# Reading the interface between a minibinder and a bacterial antitoxin

The target is an antitoxin from the Bacteroidota/Chlorobiota group, and the chain shown may be one domain of the full protein. The binding site is a mostly helical surface where hydrophobic side chains lie among polar and charged ones.

Target sequence: MNPDIKTWLYDILQSINEIDSYYVDRPRIFADYQNDIMIKRAIERNIEIIGEAVNRILKEDKDFQINNARQIIGTRNRIIHGYDRVSDDMIWSIVINHLPKLKIEVEQLLGE

The starting minibinder, 83 residues long: GEDIYENLDEEEKERFAKIALEVLEKFGFEPWDGSELLAAKLVRAVMNGGEELLEILQDFVGYSEEEMEEVVKEVKKRLKAAQ

Computed backbone of the complex, before any changes:
């Protein structure tokens, strides 16, 4: 595997693990997320890092297989540009419905 | 276009959101304590069409574009039957 792609896959995994660390001792509750501006900004930042890493992987190898790559890159672009802010529920859907699957996929790609 | 969704009363909005959520779950969605808000956005997008529909198709992460097209088709079908 290309060593730069491997580095970016580890960046994705690190950001997912950081988000997971926010919930070690508490349940994943949307209302709590909505009411905690520090967590909201931390999750948004980590999703931005994930989307940037995916974008760099695809720029290096356009045929690299990552599920939903275009959608997560699109989310990163919307966060950065601020023109169409991604709503709390869309961000939370990524956390609940996408990141666990992406983690497993990245772990498999890394042979872990 | 008109905001056809805005003409629904709150009970209809809740009922339609429940229908959309059931479709999402059929396609592998894991529900959470605000999923009905997201499902309501899908209902609004499906009913109003236009830019709202394009946005939901692009923003709904965790599904392929093809899967989202099938979700939208099924939601449209069930909402029409429920009206």
């Amino acid at each position: 595997m290309n060593p730069d792609i491997k580095t970016w896959l580890y960046d994705i995994l690190q950001s997912i693990n950081e988000i997971d660390s926010y919930y070690v001792d508490r349940p994943r509750i949307f209302a709590d997320y909505q009411n905690d501006i520090m967590i909201k900004r931390a999750i948004e930042r980590n999703i931005e890092i994930i989307g940037e890493a995916v974008n760099r992987i695809l720029k290096e190898d356009k045929d690299f297989q990552i599920n939903n790559a275009r959608q997560i890159i699109g989310t990163r672009n919307r966060i950065i540009h601020g023109y169409d802010r991604v709503s709390d529920d869309m961000i939370w859907s990524i956390v609940i419905n996408h990141l666990p699957k992406l983690k497993i996929e990245v772990e498999q790609l890394l042979g872990e | 276009g008109e905001d056809i969704y805005e003409n629904l009363d709150e009970e209809e909005k809740e009922r339609f959101a429940k229908i959309a959520l059931e479709v999402l779950e059929k396609f592998g969605f894991e529900p959470w304590d605000g999923s009905e808000l997201l499902a309501a956005k899908l209902v609004r997008a499906v009913m109003n069409g236009g830019e709202e529909l394009l946005e939901i198709l692009q923003d709904f992460v965790g599904y392929s574009e093809e899967e989202m097209e099938e979700v939208v088709k099924e939601v449209k079908k069930r909402l029409k039957a429920a009206q």

Every structure and binding outcome here is computed, and none is measured. Each trial makes one or two swaps in the parent sequence, meaning the best binder up to that point, and is compared with it. Swaps are always in the binder, and target residues are marked as such.

## The binder's loop and second helix

Trial 1 combines two loop swaps, D33Y and Y63T. D33 rests against target I29 and F30 and hydrogen-bonds to the backbone of target F30 and A31, while Y63 only grazes target N68 and Q71. Predicted binding is much weaker, and the model cannot place the variant reliably. A small carboxylate suits exposed backbone NH groups, so losing D33 is a plausible cause, though neither swap is tested alone.

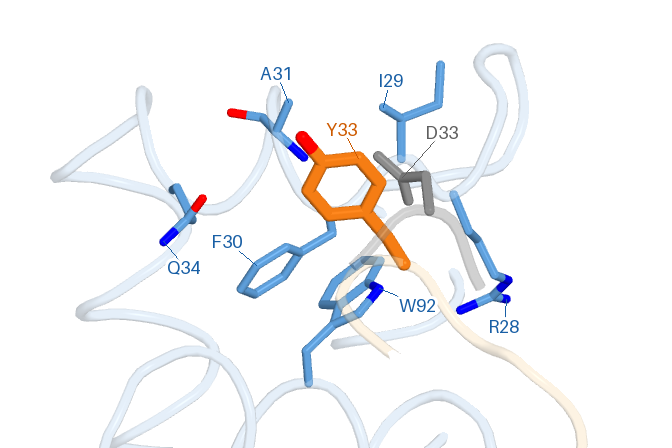
D33Y is overlaid on the parent's pose near target I29, F30 and A31, with the old side chain gray, the new one orange and target residues blue. Only one of the repeated predictions is pictured each time, with dashes for its possible hydrogen bonds; the text goes by what most predictions agree on, which may be fewer bonds.

Trial 2 makes the loop swap F29H, where phenylalanine lies against target N97. Predicted binding is essentially unchanged, and the parent sequence stays. Histidine hydrogen-bonds to target N97, as does binder W32 in a shifted pose. Binder L37 gains contact with target F30 and D89, but binder V61 leaves target Q71, I94 and H98, so gains and losses may cancel.

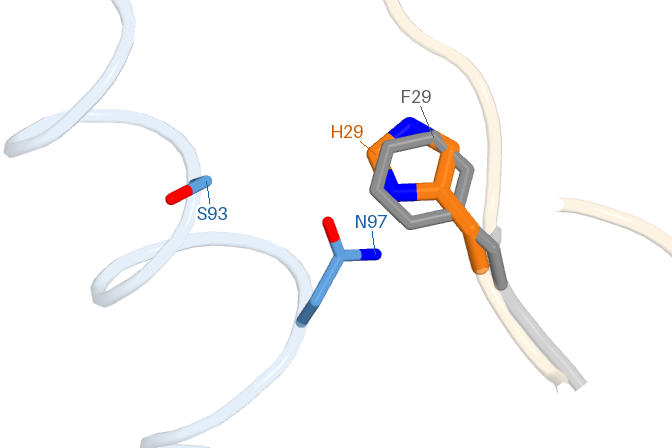
F29H is shown beside target S93 and N97.

Trial 3 replaces the same neighbor of target N97 with serine, F29S. The modelled interaction gets weaker, with no dependable placement of the binder. Since histidine is tolerated, the trouble is probably the loss of a ring's bulk more than the added polarity.

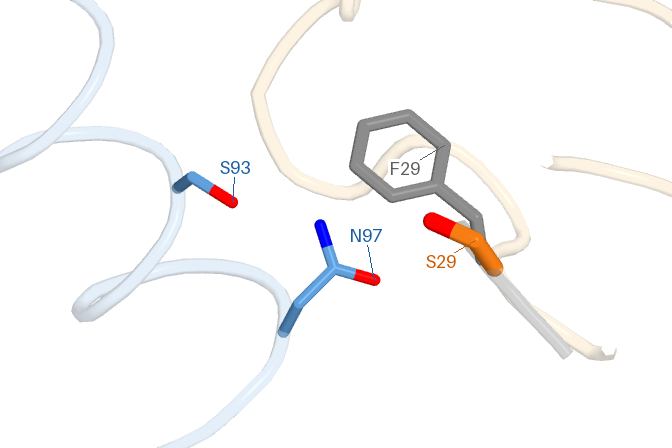
F29S is overlaid on the parent's pose near target S93 and N97.

Trial 4 pairs E30P with L38F. The loop backbone at E30 hydrogen-bonds to target N97, and L38 in helix 2 touches target M90. By the model, this variant is less likely to bind, and its position is uncertain. Proline restricts the backbone and lacks an amide hydrogen, while phenylalanine needs more room than leucine; either could be responsible.

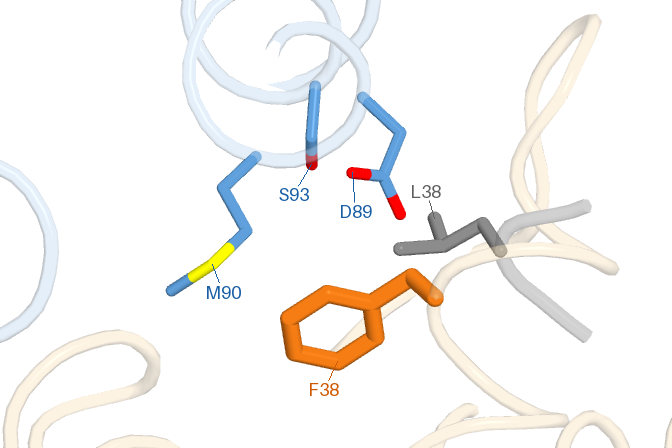
L38F appears with target D89, M90 and S93.

Trial 5 makes K41H in helix 2 and V61L in helix 3. K41 hydrogen-bonds to target S87 and forms a salt bridge with target D89; V61 contacts target Q71, I94 and H98. Predicted binding is greatly improved, and both swaps enter the parent sequence.

H41 hydrogen-bonds to target S87 and D89 and leans on target M90, whereas L61 has no steady partner. The pose shifts, letting binder W32 hydrogen-bond to target N97 and binder L37 reach target F30 and D89. Histidine may suit this mixed patch by offering both polar atoms and a flat face, but its share of the gain cannot be separated from leucine's.

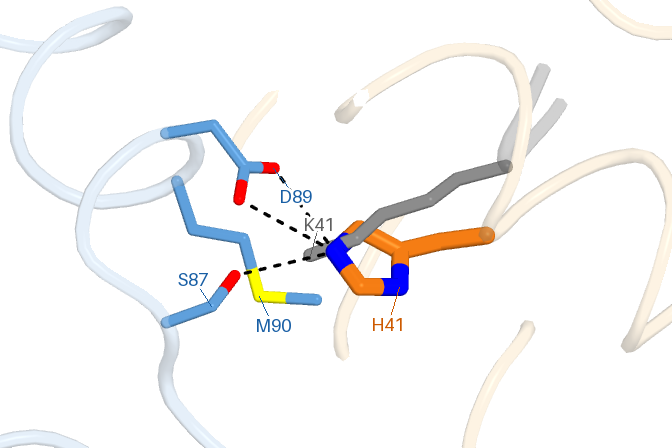
K41H is shown among target S87, D89 and M90.

## The surface around target M90 and R78

Trial 6 introduces L53M in helix 3, where leucine just reaches target M90. The modelled interaction gets stronger, and the swap is carried forward. M53 now sits firmly against target M90, probably because its longer, flexible side chain spans a gap that branched leucine leaves open.

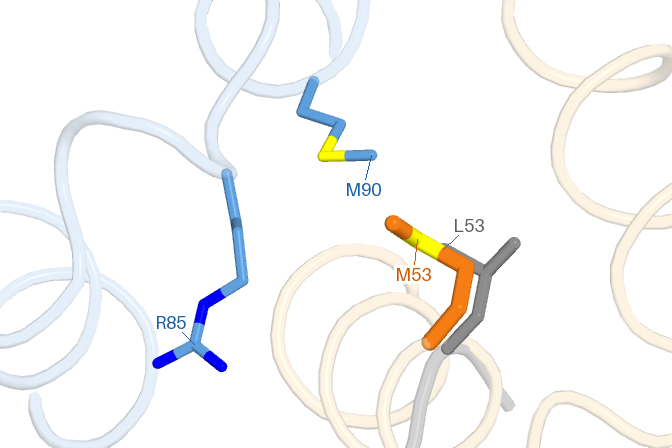
L53M appears beside target R85 and M90.

Trial 7 combines G34D in the loop with F60H in helix 3. G34 skims target F30 and D89. F60 nestles among target T75, R78, V86, M90, I91 and I94, and its backbone hydrogen-bonds to target Q71. Predicted binding is sharply reduced, and no reliable arrangement emerges. Burying polar histidine in that largely hydrophobic pocket is likely costly, though an aspartate near target D89 could also be repelled.

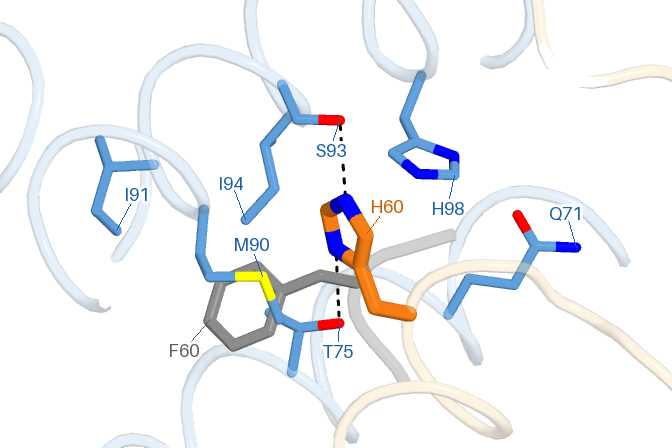
F60H is shown with target residues including T75, M90, I91 and I94.

Trial 8 makes I56D and F60Q, both in helix 3. I56 lies against target R78, R85 and M90, one turn from F60 in its pocket. The variant is far less likely to bind, by the model, and is too uncertainly placed for its contacts to be read. Making both side chains polar presumably strips the helix of much of its hydrophobic face.

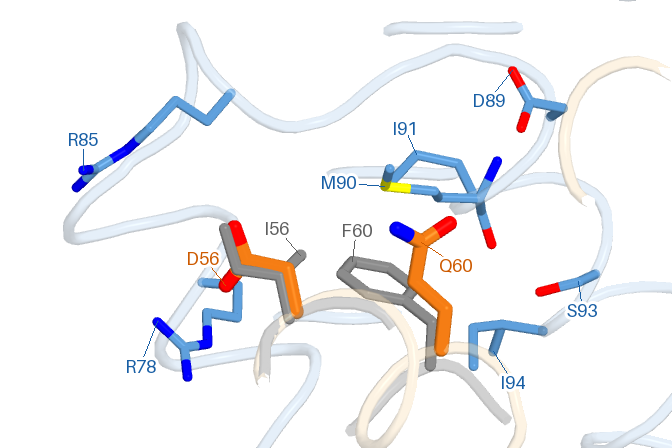
I56D and F60Q are overlaid on the parent's pose near target R78, R85, M90 and I94.

Trial 9 pairs E30D with L57F. E30 supplies the backbone hydrogen bond to target N97, and L57 in helix 3 lightly brushes target M90. Predicted binding is much weaker. D30 keeps its bond, F57 presses against target M90, and binder D33 gains a bond to the backbone of target A31. However, binder H41 loses target M90 and binder I56 loses target R85. The larger ring may displace its neighbors, but the contacts do not clearly explain so large a drop.

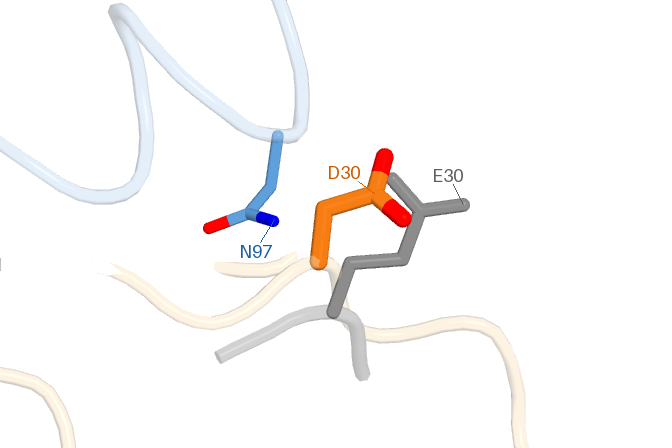
E30D is shown next to target N97.

Trial 10 makes I56N alone, replacing the isoleucine that touches target R78, R85 and M90. The modelled interaction gets far weaker. N56 hydrogen-bonds to target R78 but no longer touches the other two. Binder L38 loses its packing with target D89, while binder F60 loses target R78 and moves its backbone bond from target Q71 to H98. A new hydrogen bond apparently cannot repay the lost nonpolar contact.

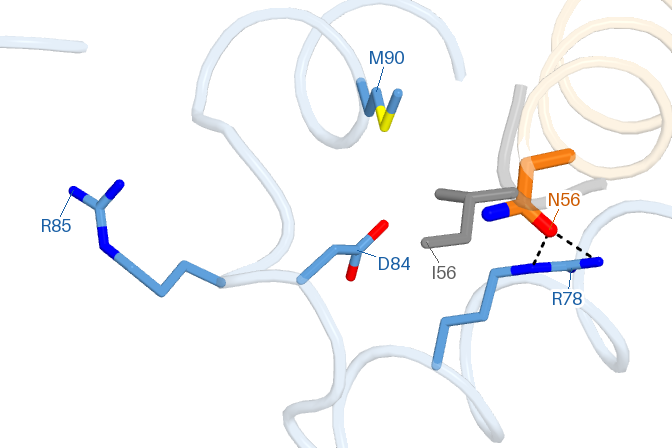
I56N appears with target R78, R85 and M90.

Trial 11 combines L38Y with L61K. L38 now contacts target D89 and M90, with a backbone hydrogen bond to the former, while L61 grazes target Q71. Predicted binding is greatly reduced, and the model finds no convincing fit. Both aromatic replacements at position 38 accompany losses, hinting at limited space, but each comes with a second swap that could be to blame.

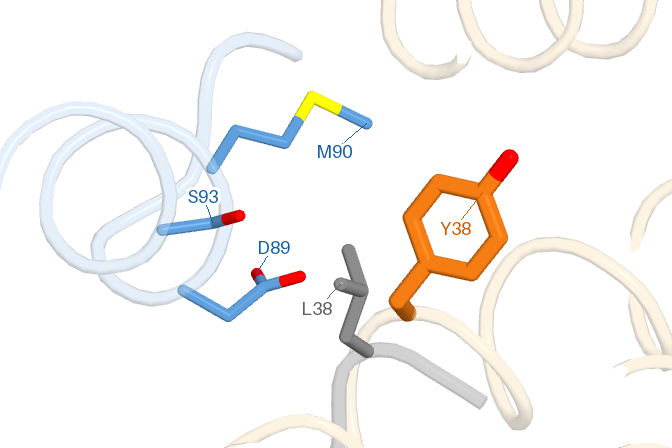
L38Y is shown beside target D89, M90 and S93.

Trial 12 makes L37I and I56E. L37 in helix 2 touches target F30 and D89, and I56 spans target R78, R85 and M90. By the model, binding becomes much less likely. I37 keeps its partners, whereas E56 forms a salt bridge with target R78 and gives up the others. Binder L38 loses target M90 and its bond to target D89, and binder H41 loses its bond to target S87. Given trial 10, polarity at position 56 is the likelier cause, even with matching charges.

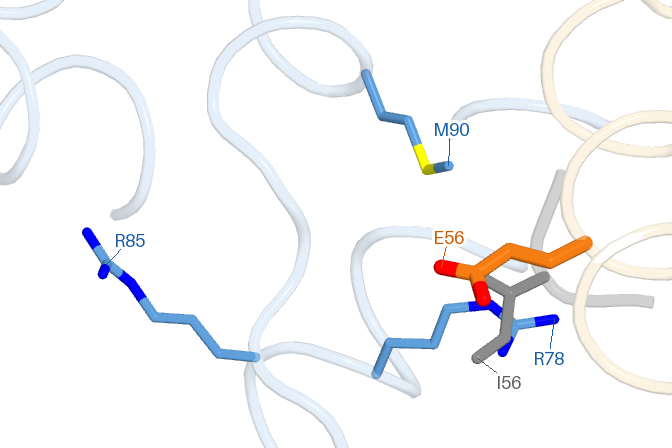
I56E appears among target R78, R85 and M90.

## The binder's third helix and its flanking loops

Trial 13 replaces two loop glycines through G50D and G62Y. G50 has no lasting target contact, and G62 only skims target Q71. Predicted binding is stronger, and both swaps join the parent sequence.

D50 forms a salt bridge with target R85, and Y62 lies across target N68, Q71, I72 and H98. Binder L57 gains target M90, binder D59 loses target G74, and the backbone bond of binder F60 moves from target Q71 to H98. Either swap may help, since each adds contacts without sacrificing an existing side chain.

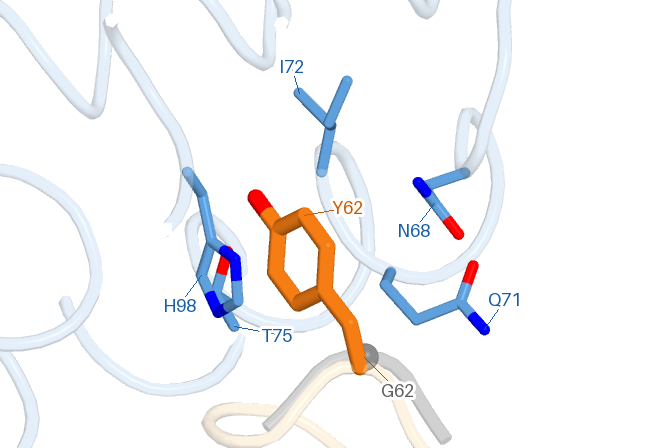
G62Y is shown with target N68, Q71, I72 and H98.

Trial 14 tests D59M in helix 3, where aspartate forms a salt bridge with target R78. Predicted binding stays about the same, so the swap is not kept. M59 settles against target Q71, G74 and T75, while binder E52 picks up a salt bridge to target R78, which may compensate for the lost one.

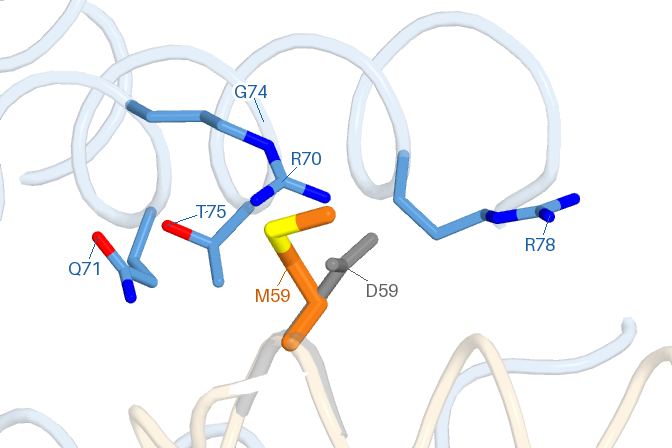
D59M appears near target Q71, G74, T75 and R78.

Trial 15 pairs D59N with F60Y, changing the salt-bridge partner of target R78 and the ring in the hydrophobic pocket. The modelled interaction gets much weaker. N59 touches target Q71, G74 and R78 and hydrogen-bonds to target T75. Y60 keeps the pocket contacts, with its backbone bond moving from target H98 to S93. The contacts alone explain little. Since trial 14 shows that the charge at position 59 can be spared, burying tyrosine's hydroxyl is a reasonable but unproven suspect.

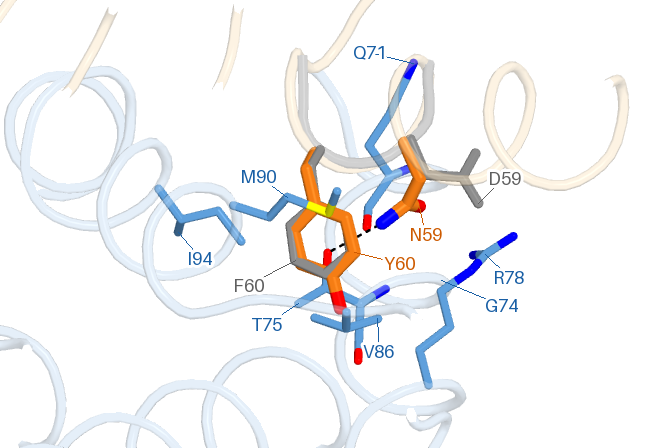
D59N and F60Y are shown with target residues including T75, R78, M90 and I94.

Trial 16 makes E55D in helix 3, where glutamate has only glancing contact with target R78. Predicted binding is practically unchanged, and the parent sequence stands. D55 is just as peripheral, so shortening the side chain while keeping its charge probably matters little.

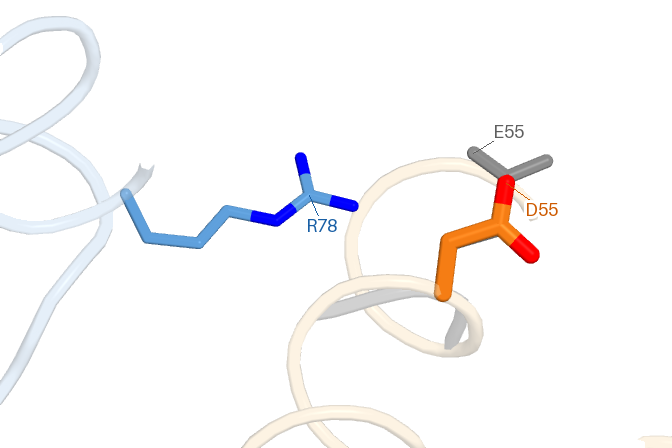
E55D is shown beside target R78.

## What this target wants from a binder

The best design carries K41H, G50D, L53M, V61L and G62Y. Its predicted binding is far stronger than that of the starting design, and the model is confident in its interface.

Final sequence: GEDIYENLDEEEKERFAKIALEVLEKFGFEPWDGSELLAAHLVRAVMNGDEEMLEILQDFLYYSEEEMEEVVKEVKKRLKAAQ

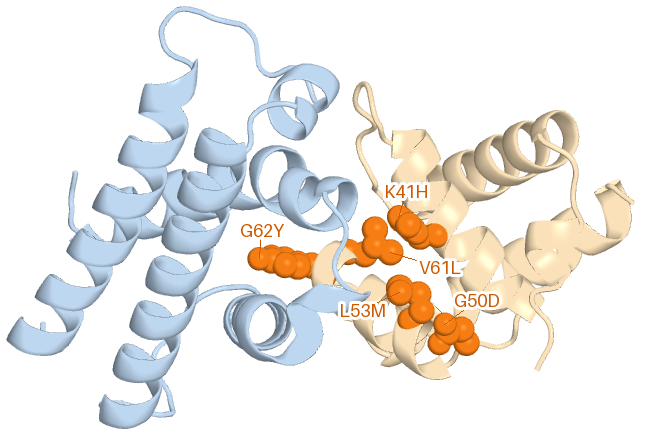
The final complex shows the target in pale blue and the binder in pale orange, with side chains that differ from the start as orange spheres.

The predictions favor a hydrophobic center on helix 3: phenylalanine at 60 in the pocket lined by target V86, M90, I91 and I94, isoleucine at 56 against target R78 and R85, and methionine at 53 reaching target M90. Single swaps support the choices at 53 and 56, while the case for F60 rests on paired ones.

Around that center, the favored design sets L37, L38 and a hydrogen-bonding H41 against target D89. Its loop offers a ring at 29 to target N97 and a small acid at 33 to the backbone of target F30, alongside the broadly contacting but untested W32. At the edges, the predictions favor an acid at 50 together with an aromatic ring at 62, while positions 55 and 59 allow some variation.

They argue against polar side chains at 56, even ones that gain a hydrogen bond or salt bridge, and against shrinking position 29 to serine. With less certainty, they also discourage added polarity at 60 and bulky rings at 33, 38 or 57.